# Fitting a minibinder to a TIGR02265 family protein

How can a small protein grip a surface that is both oily and charged? This site on a TIGR02265 family protein from Archangium mixes helical leucine, valine and methionine side chains with arginines. A partner must cover the hydrocarbon without stranding charges away from water.

Target sequence: MPERLVYEHTVEGLFVRGLARRISPAVKQQLRQAGLDLDCKLLPAYSFDTWARCVSIAADALYPNELQSVAYQWLGARMVEGYRETFTGRLMFRVLQLLGPQRLVARTEQNFRSGNNYTEVRHTDLAANVVELCVNEPGPTRYVVQGAMLETLRAARPGDMGVRVDLIDFTAESVTFRVSWTEGA

Starting binder, 65 residues with two helices at the interface: SEERRELRILLRILLRIFERRIERIENNDDDDDDDDDDDDDDYVSPSYRYMYNWLEDILEDFQRQ

Computed backbone of the complex, before any changes:
């Protein structure tokens, strides 16, 4: 199995855009010690282990009183929010809105592979508005994926109060989500 | 319809944005790196190429009858 890499696009999305103005100098130093130097040009890719350590540092710093699962989900949401604030992100999310949720969810693997070299997704249509996604995300970053997927779907379906990304089960190597939205939309 | 036209326009704009980004990187006006182990030349812009391919795939699906 080739080494799992997380690309600059993802790292920038979270640590430069999503957490802009929320990273103190002390946290920046912790990130540097873990392999992410925010005062320099980002590397093209980072090892998954570096990414996972940096996520843990950010979660502990920003959400010290939350469960890891909750903190990581909020980081995933912040990452998507950060991307949506760019010109390209605004155009991209209008495209996602026009595609509709079935086509958006069906392309989940491709969406994540723009930011890493390893994500694989199997999907199973349970109903017109309910899909199960089995994602090969190891360890606690599964909750970052959960939060990012939820925020993406919410942003692509503004006003849909029925959007959900439910974690059904996981193993050491994979996680299963059930994604659903309001039927007939 | 207007939504189909809007989608087509947005996809073409995004494709142009990513195409220019990829071209700028591949043409690399950053000078003076001379030589030196530029193994990341093969690695340049994997995110941008994936996004471009993703958008192109959507556009092709949209243009199908």
């Amino acid at each position: 199995m080739p080494e799992r890499l997380v690309y600059e696009h993802t790292v920038e999305g979270l640590f430069v855009r999503g957490l802009a103005r929320r990273i103190s100098p002390a946290v920046k130093q912790q990130l540097r010690q873990a392999g992410l130097d925010l005062d320099c040009k980002l590397l093209p890719a980072y090892s998954f282990d570096t990414w996972a350590r940096c996520v843990s540092i950010a979660a502990d710093a920003l959400y010290p009183n939350e469960l890891q699962s909750v903190a990581y989900q909020w980081l995933g949401a912040r990452m998507v929010e950060g991307y949506r604030e760019t010109f390209t992100g605004r155009l991209m999310f209008r495209v996602l809105q026009l595609l509709g949720p079935q086509r958006l969810v069906a392309r989940t693997e491709q969406n994540f592979r723009s930011g890493n070299n390893y994500t694989e997704v199997r999907h199973t249509d349970l109903a017109a508005n309910v899909v199960e996604l089995c994602v090969n995300e190891p360890g606690p970053t599964r909750y970052v994926v959960q939060g990012a997927m939820l925020e993406t779907l919410r942003a692509a379906r503004p006003g849909d109060m029925g959007v959900r990304v439910d974690l059904i089960d996981f193993t050491a190597e994979s996680v299963t989500f059930r994604v659903s939205w309001t039927e007939g939309a | 319809s207007e939504e189909r036209r809007e989608l087509r326009i947005l996809l073409r704009i995004l494709l142009r944005i990513f195409e220019r980004r990829i071209e700028r990187i591949e043409n690399n006006d950053d000078d003076d790196d001379d030589d030196d182990d530029d193994d990341d030349d093969d690695y340049v812009s994997p995110s941008y190429r994936y996004m471009y391919n993703w958008l192109e795939d959507i556009l092709e699906d949209f243009q199908r009858q």

All structures and binding changes here come from computer prediction, with none measured in the lab. Each step makes substitutions in the working design, the best binder so far, and is compared with it.

## Step 1: Leu7Phe + Phe18Leu

Q: On the binder's first helix, Leu7 rests against target Val95 and Leu98, and Phe18 against target Thr88. What's the predicted binding outcome of Leu7Phe + Phe18Leu?

A: A reduction, with no reliable pose to inspect. Both positions stay hydrophobic, so shape may matter, though either substitution could be responsible.

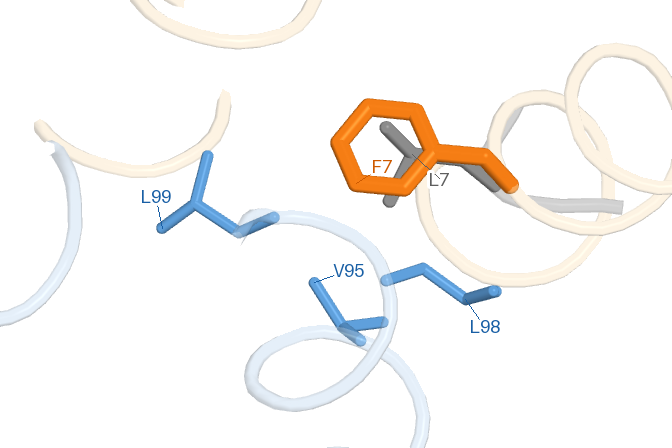
Leu7Phe near target Val95, Leu98 and Leu99, with the old side chain gray, the new one orange and target residues blue. In every panel, a dashed line is a polar contact in that particular model; the discussion ignores those that don't recur across predictions.

## Step 2: Leu10Tyr

Q: Binder Leu10 lies against target Arg94 and Val95. Is Leu10Tyr predicted to bind better, worse or the same?

A: Worse. Tyrosine touches target Leu91, Arg94 and Leu98 but leaves Val95. A compact aliphatic group probably fits here better than a broad ring.

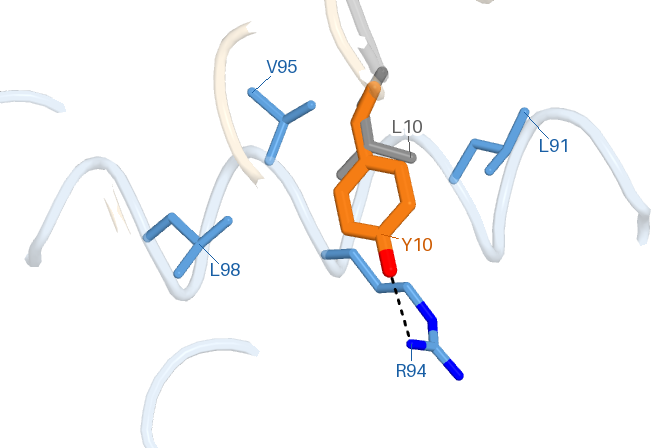
Leu10Tyr with target Leu91, Arg94, Val95 and Leu98.

## Step 3: Glu3Leu + Glu6Ala + Ile58Val

Q: Binder Glu3 and Glu6 touch target Leu98, and Glu6 forms a salt bridge with target Arg94. Second-helix Ile58 meets target Leu99 and Arg107. Does Glu3Leu + Glu6Ala + Ile58Val push predicted affinity up or down?

A: Far down, and the placement becomes uncertain. Removing the charge pair or trimming the packing at 58 could each contribute.

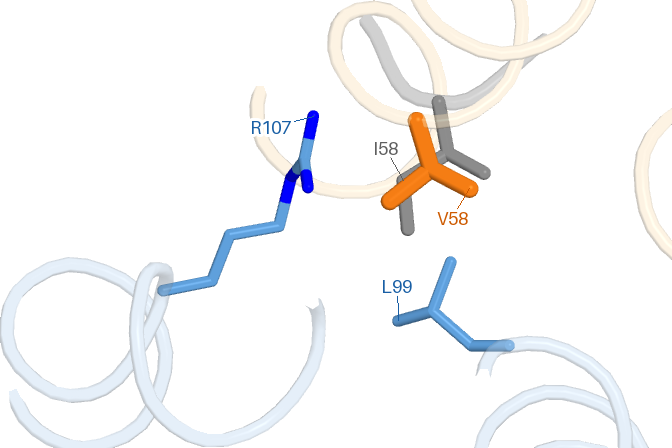
Ile58Val beside target Leu99 and Arg107.

## Step 4: Phe62Tyr

Q: Binder Phe62, late in the second helix, has no consistent target contact. What's the modelled effect of Phe62Tyr on binding?

A: Neutral. Tyrosine only grazes target Arg103, so its hydroxyl apparently adds little. Phenylalanine stays.

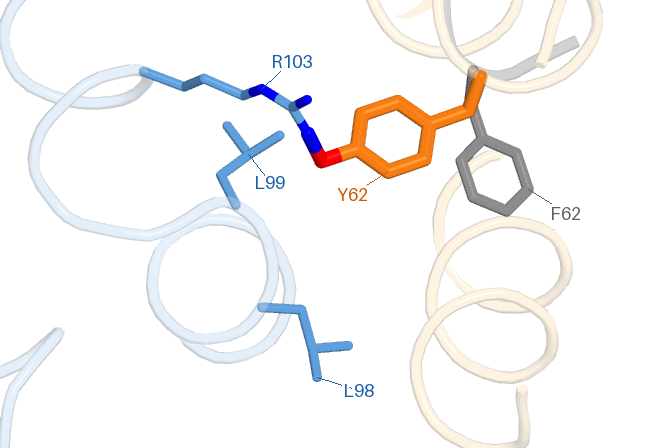
Phe62Tyr near target Leu98, Leu99 and Arg103.

## Step 5: Tyr50Glu

Q: Binder Tyr50 hydrogen-bonds to target Arg113 and leans on target Ser114. What consequence would you predict for target engagement from Tyr50Glu?

A: Probably no change. Glutamate keeps the Ser114 contact without the hydrogen bond, suggesting that both ring and bond are dispensable. Tyrosine is retained.

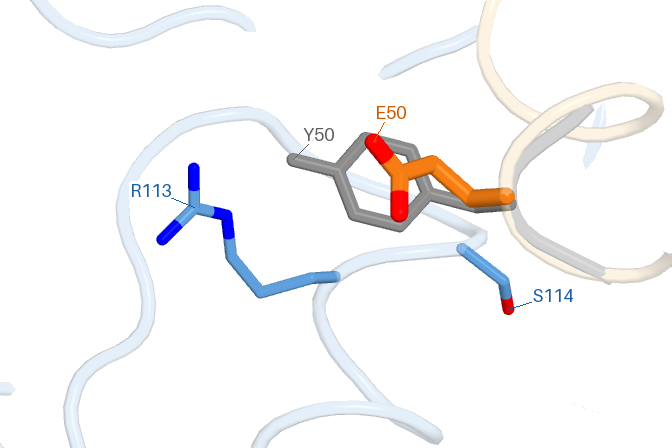
Tyr50Glu with target Arg113 and Ser114.

## Step 6: Tyr50Leu + Asp57Glu + Ile58Met

Q: Along the binder's second helix, Tyr50 meets target Arg113 and Ser114, Asp57 brushes Arg107, and Ile58 contacts Leu99 and Arg107. What's the predicted outcome of Tyr50Leu + Asp57Glu + Ile58Met?

A: A reduction. Glu57 pairs with target Arg107, but Met58 keeps only Leu99 and Leu50 makes no lasting contact. The lost packing may outweigh the salt bridge.

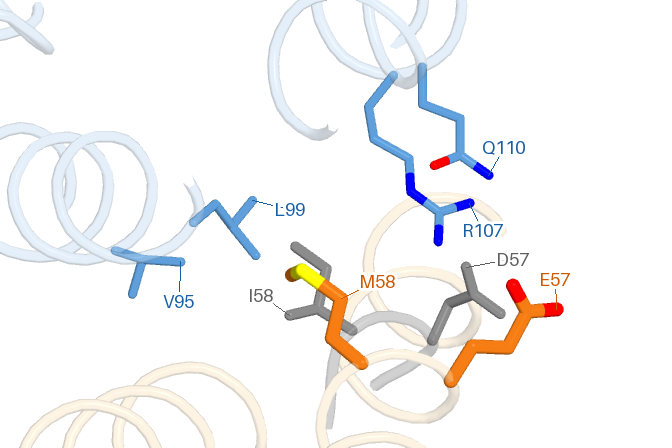
Ile58Met and Asp57Glu among target Val95, Leu99, Arg107 and Gln110.

## Step 7: Tyr43Leu

Q: Binder Tyr43, early in the second helix, covers target Pro44 and Ala45. Is Tyr43Leu expected to bind better, worse or the same?

A: About the same. Leucine holds Pro44 alone, which seems sufficient at this edge. The working design keeps tyrosine.

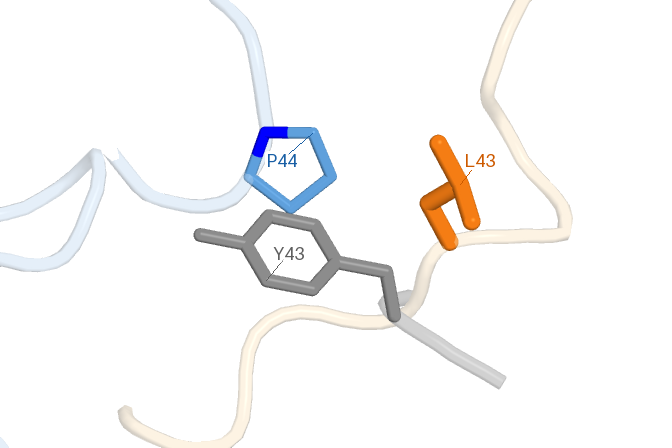
Tyr43Leu beside target Pro44, with the old binder overlaid on the new pose.

## Step 8: Pro46Ala + Asp61Glu

Q: Binder Pro46 touches target Tyr7, and binder Asp61 pairs with target Arg107. Does Pro46Ala + Asp61Glu move predicted affinity up or down?

A: Up, and both are carried forward. Glu61 bridges target Arg103 and Arg107, while Ala46 has no stable contact. Binder Phe62 now reaches target Leu99 and Arg103, and binder Asp40 reaches target Pro44. Glutamate's extra length may help, as may alanine's preference for helices.

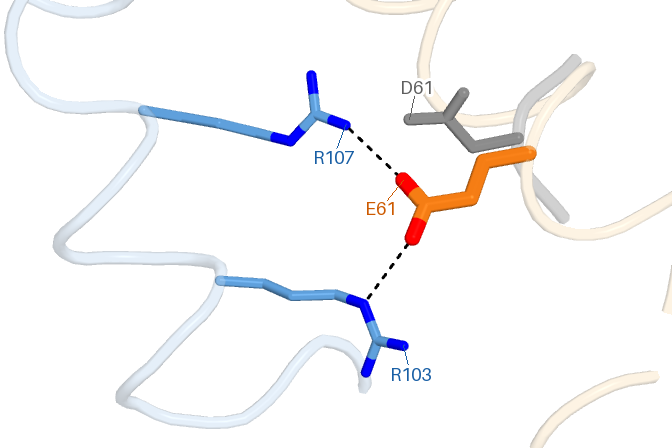
Asp61Glu with target Arg103 and Arg107.

## Step 9: Leu7Lys + Phe18Tyr + Arg21Leu

Q: Binder Leu7 sits on target Val95 and Leu98. Binder Phe18 touches target Thr88, to which binder Arg21 hydrogen-bonds. What's the modelled effect of Leu7Lys + Phe18Tyr + Arg21Leu?

A: Strongly negative, with no dependable pose. Lysine would bring charge onto an oily patch, and leucine's side chain cannot hydrogen-bond, but their shares are unknown.

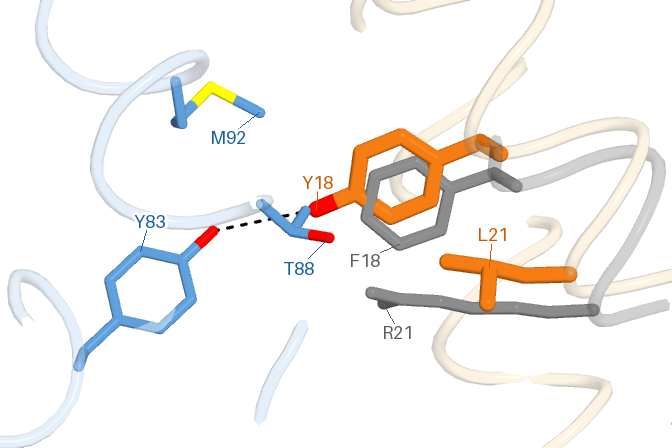
Phe18Tyr and Arg21Leu near target Tyr83, Thr88 and Met92.

## Step 10: Leu7Glu + Tyr50Trp

Q: Binder Leu7 covers target Val95 and Leu98, while binder Tyr50 now lies against target Gln110, Arg113 and Ser114. What do you predict for engagement after Leu7Glu + Tyr50Trp?

A: Probably much weaker engagement, and the binder cannot be placed reliably. Burying a charge at 7 is a plausible cause, although tryptophan's bulk could also interfere.

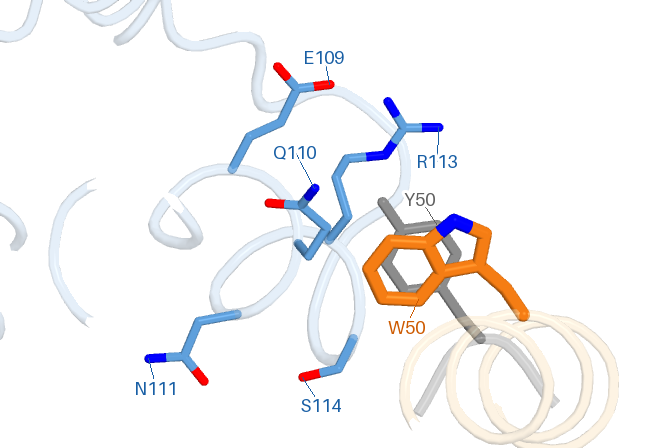
Tyr50Trp near target Glu109, Gln110, Asn111, Arg113 and Ser114, with the variant overlaid on the earlier design's pose.

## Step 11: Trp54Phe

Q: Binder Trp54 nestles among target Met92, Leu96, Arg107 and Gln110. What's the predicted binding outcome of Trp54Phe?

A: An improvement, and it joins the working design. Phenylalanine keeps those neighbors and adds target Asn111, while binder Asp57 forms a salt bridge with target Arg107. The smaller ring may let the helix settle more snugly.

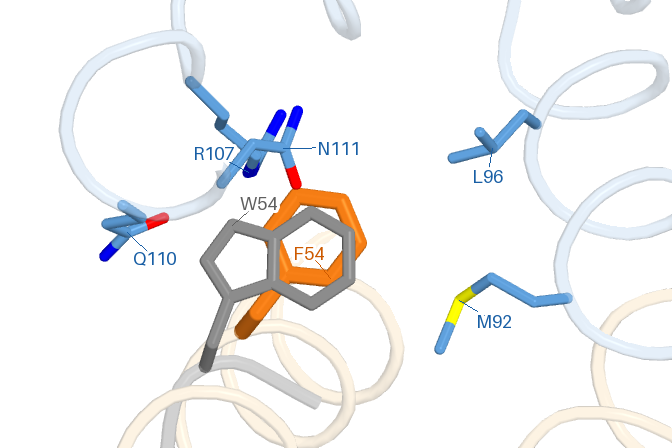
Trp54Phe among target Met92, Leu96, Arg107, Gln110 and Asn111.

## Step 12: Ile13Glu + Leu14Ile + Glu61Gln

Q: Binder Ile13 skims target Leu91, Leu14 presses on target Leu91 and Met92, and Glu61 pairs with target Arg103 and Arg107. Is Ile13Glu + Leu14Ile + Glu61Gln predicted to be better, worse or the same?

A: Far worse, without a trustworthy pose. Neutral glutamine cannot form salt bridges, and the other substitutions may disturb hydrophobic packing.

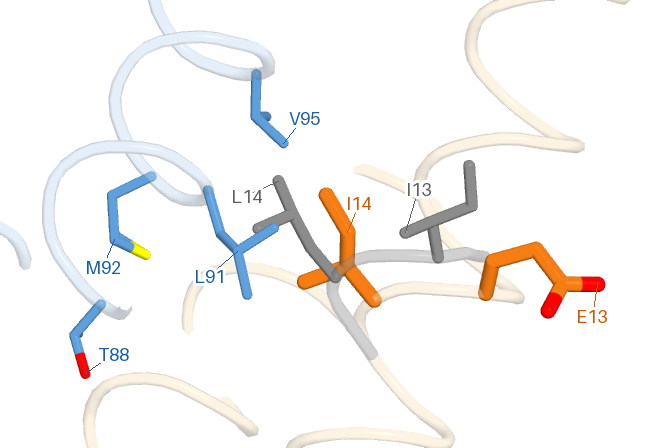
Leu14Ile and Ile13Glu near target Thr88, Leu91, Met92 and Val95.

## Step 13: Leu10Asn + Leu14Val

Q: A helical turn apart, binder Leu10 contacts target Arg94 and Val95, and Leu14 contacts target Leu91 and Met92. Does Leu10Asn + Leu14Val send expected affinity up or down?

A: Sharply down, with no convincing pose. Making one leucine polar and shortening the other probably thins the helix's oily face.

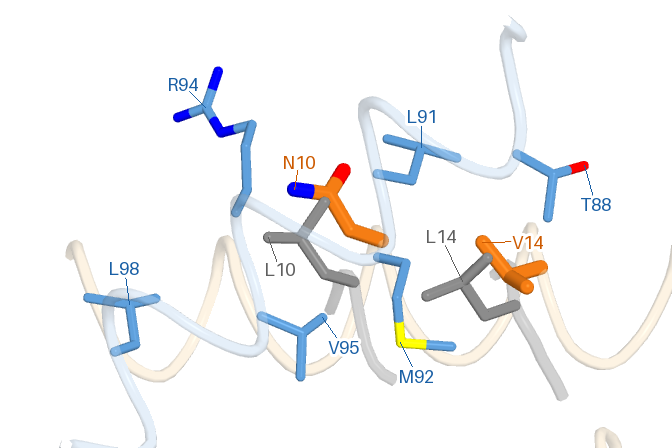
Leu14Val and Leu10Asn facing target Thr88, Leu91, Met92, Arg94, Val95 and Leu98.

## Step 14: Tyr50His + Leu55Glu

Q: Binder Tyr50 hydrogen-bonds to target Arg113 and touches Ser114, while binder Leu55 rests on target Met92. What's the computed effect of Tyr50His + Leu55Glu on binding?

A: Strongly negative. His50 touches the same residues without the hydrogen bond, and Glu55 stays against Met92. Since that bond seemed dispensable in step 5, a carboxylate against methionine is the likelier problem.

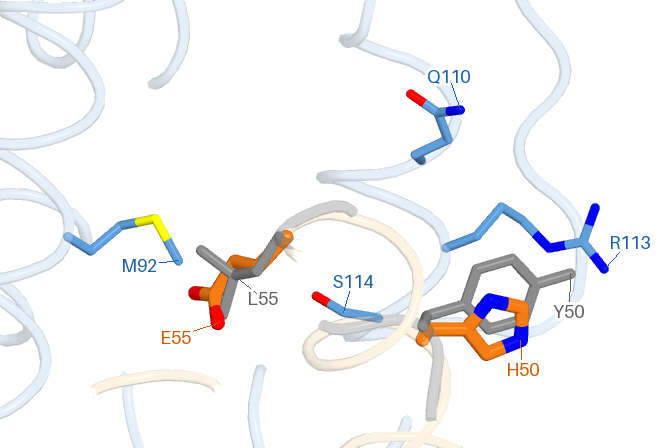
Tyr50His and Leu55Glu with target Met92, Gln110, Arg113 and Ser114.

## Step 15: Leu10Ile + Tyr50Ala + Met51Gln

Q: Binder Leu10 meets target Arg94 and Val95, Tyr50 meets target Arg113 and Ser114, and Met51 meets target His9 and Ser114. What do you predict for engagement after Leu10Ile + Tyr50Ala + Met51Gln?

A: Probably stronger engagement, so all are kept. Ile10 adds target Leu91 while holding Arg94 and Val95. Ala50 and Gln51 touch only Ser114. Fuller packing at 10 could explain the gain, but no substitution is isolated.

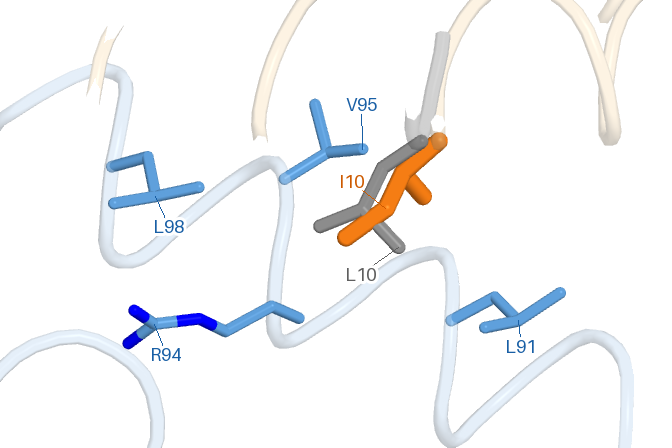
Leu10Ile against target Leu91, Arg94, Val95 and Leu98.

## Step 16: Glu3Arg + Tyr43Ile

Q: Binder Glu3 touches target Leu98, and binder Tyr43 now spans target Leu5, Tyr7, Pro44 and Ala45. What's the predicted outcome of Glu3Arg + Tyr43Ile?

A: No meaningful shift, and neither is adopted. Arg3 adds a hydrogen bond to the backbone of target Leu98, while Ile43 retains Tyr7 and Pro44. Binder Ser47 and Ala50 lose contact with target Ser114. Gains and losses may cancel.

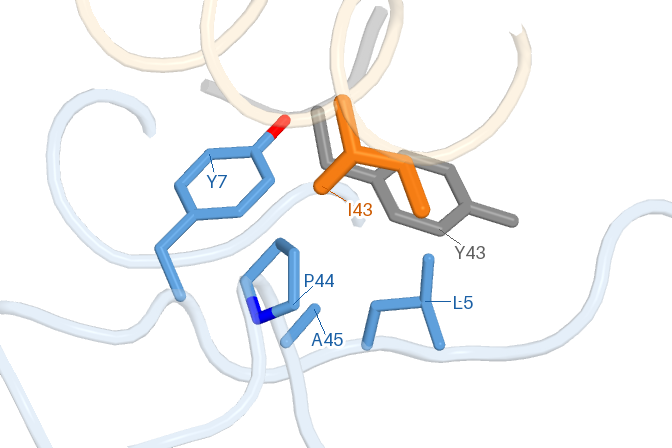
Tyr43Ile with target Leu5, Tyr7, Pro44 and Ala45.

## Step 17: Asp42Ala + Ser47Glu + Phe62Tyr

Q: Binder Asp42 has no regular target partner. Ser47 touches target Tyr7 and hydrogen-bonds to the backbone of target Ser114, while Phe62 lies on target Leu99 and Arg103. Is Asp42Ala + Ser47Glu + Phe62Tyr predicted to be better, worse or the same?

A: Far worse. Glu47 trades the Ser114 bond for one to the backbone of target His9 and approaches target Glu8, where repulsion may hurt. Tyr62 hydrogen-bonds to Arg103 but leaves Leu99, and Ala42 stays unengaged.

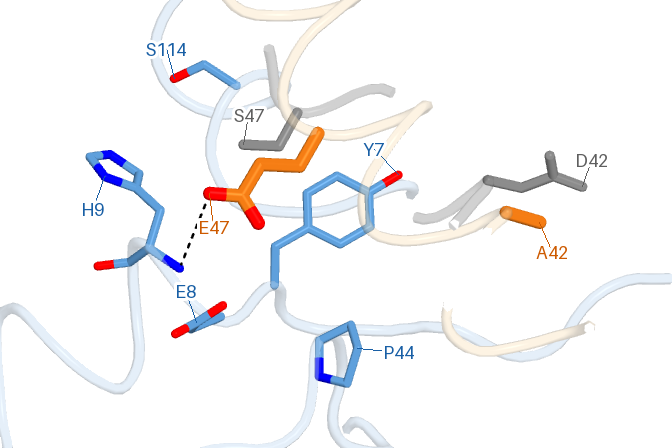
Ser47Glu and Asp42Ala near target Tyr7, Glu8, His9, Pro44 and Ser114.

## Step 18: Glu3Arg + Ser47Glu

Q: Binder Glu3 rests on target Leu98, and binder Ser47 meets target Tyr7 and the Ser114 backbone. Does Glu3Arg + Ser47Glu push predicted affinity up or down?

A: Down. Arg3 still touches Leu98. Glu47 contacts target Tyr7 and His9 without the Ser114 bond, and binder Tyr43 slips off Tyr7. Arg3 appeared in the neutral step 16, so suspicion falls on glutamate, perhaps too large or charged for this spot.

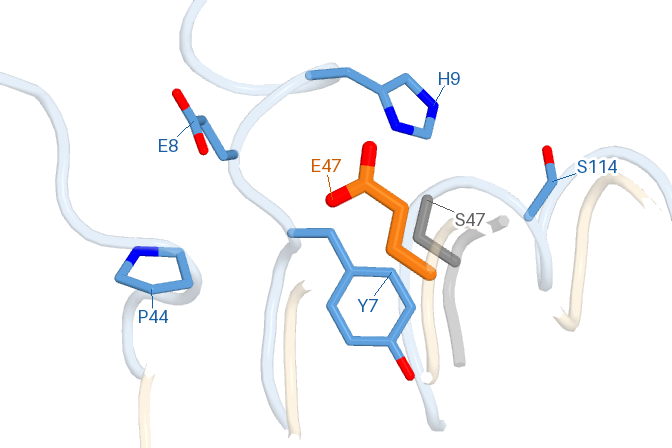
Ser47Glu among target Tyr7, Glu8, His9, Pro44 and Ser114.

## What this target wants

The best design comes from step 15 and carries Leu10Ile + Pro46Ala + Tyr50Ala + Met51Gln + Trp54Phe + Asp61Glu. It is predicted to bind far better than the start, with a confidently modelled interface.

Final sequence: SEERRELRIILRILLRIFERRIERIENNDDDDDDDDDDDDDDYVSASYRAQYNFLEDILEEFQRQ

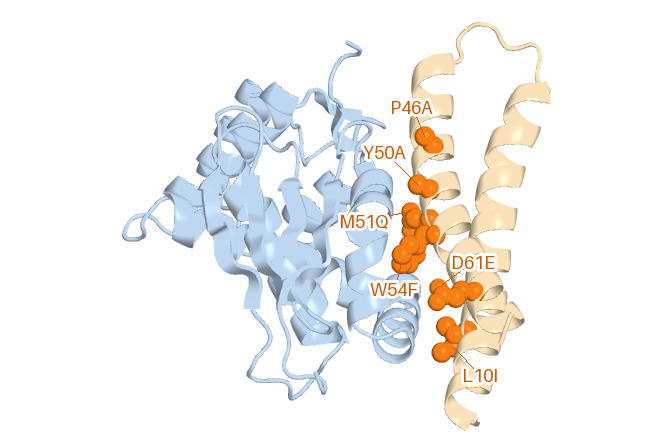
The final complex, with the target pale blue, the binder pale orange and side chains that differ from the start as orange spheres.

On the binder's first helix, the predictions favor an aliphatic stripe of Leu7, Ile10, Leu11 and Leu14 over target Leu91, Val95 and Leu98. At its ends, binder Glu6 pairs with target Arg94, and binder Phe18 and Arg21 meet target Thr88.

On the second helix, they favor phenylalanine over tryptophan at 54, with hydrophobic Leu55, Ile58 and Phe62 helping to cover target Met92, Leu96 and Leu99. Acidic Asp57 and Glu61 complement target Arg107, with Glu61 also reaching Arg103. Small, neutral serine appears to suit position 47, while 43 and 50 seem to need no aromatic ring.

The predictions argue against tyrosine at binder position 10. More tentatively, because these substitutions came in groups, they disfavor charge at 7 or 55, glutamate at 47, replacing Leu14 or Ile58, and neutralizing Glu6 or Glu61.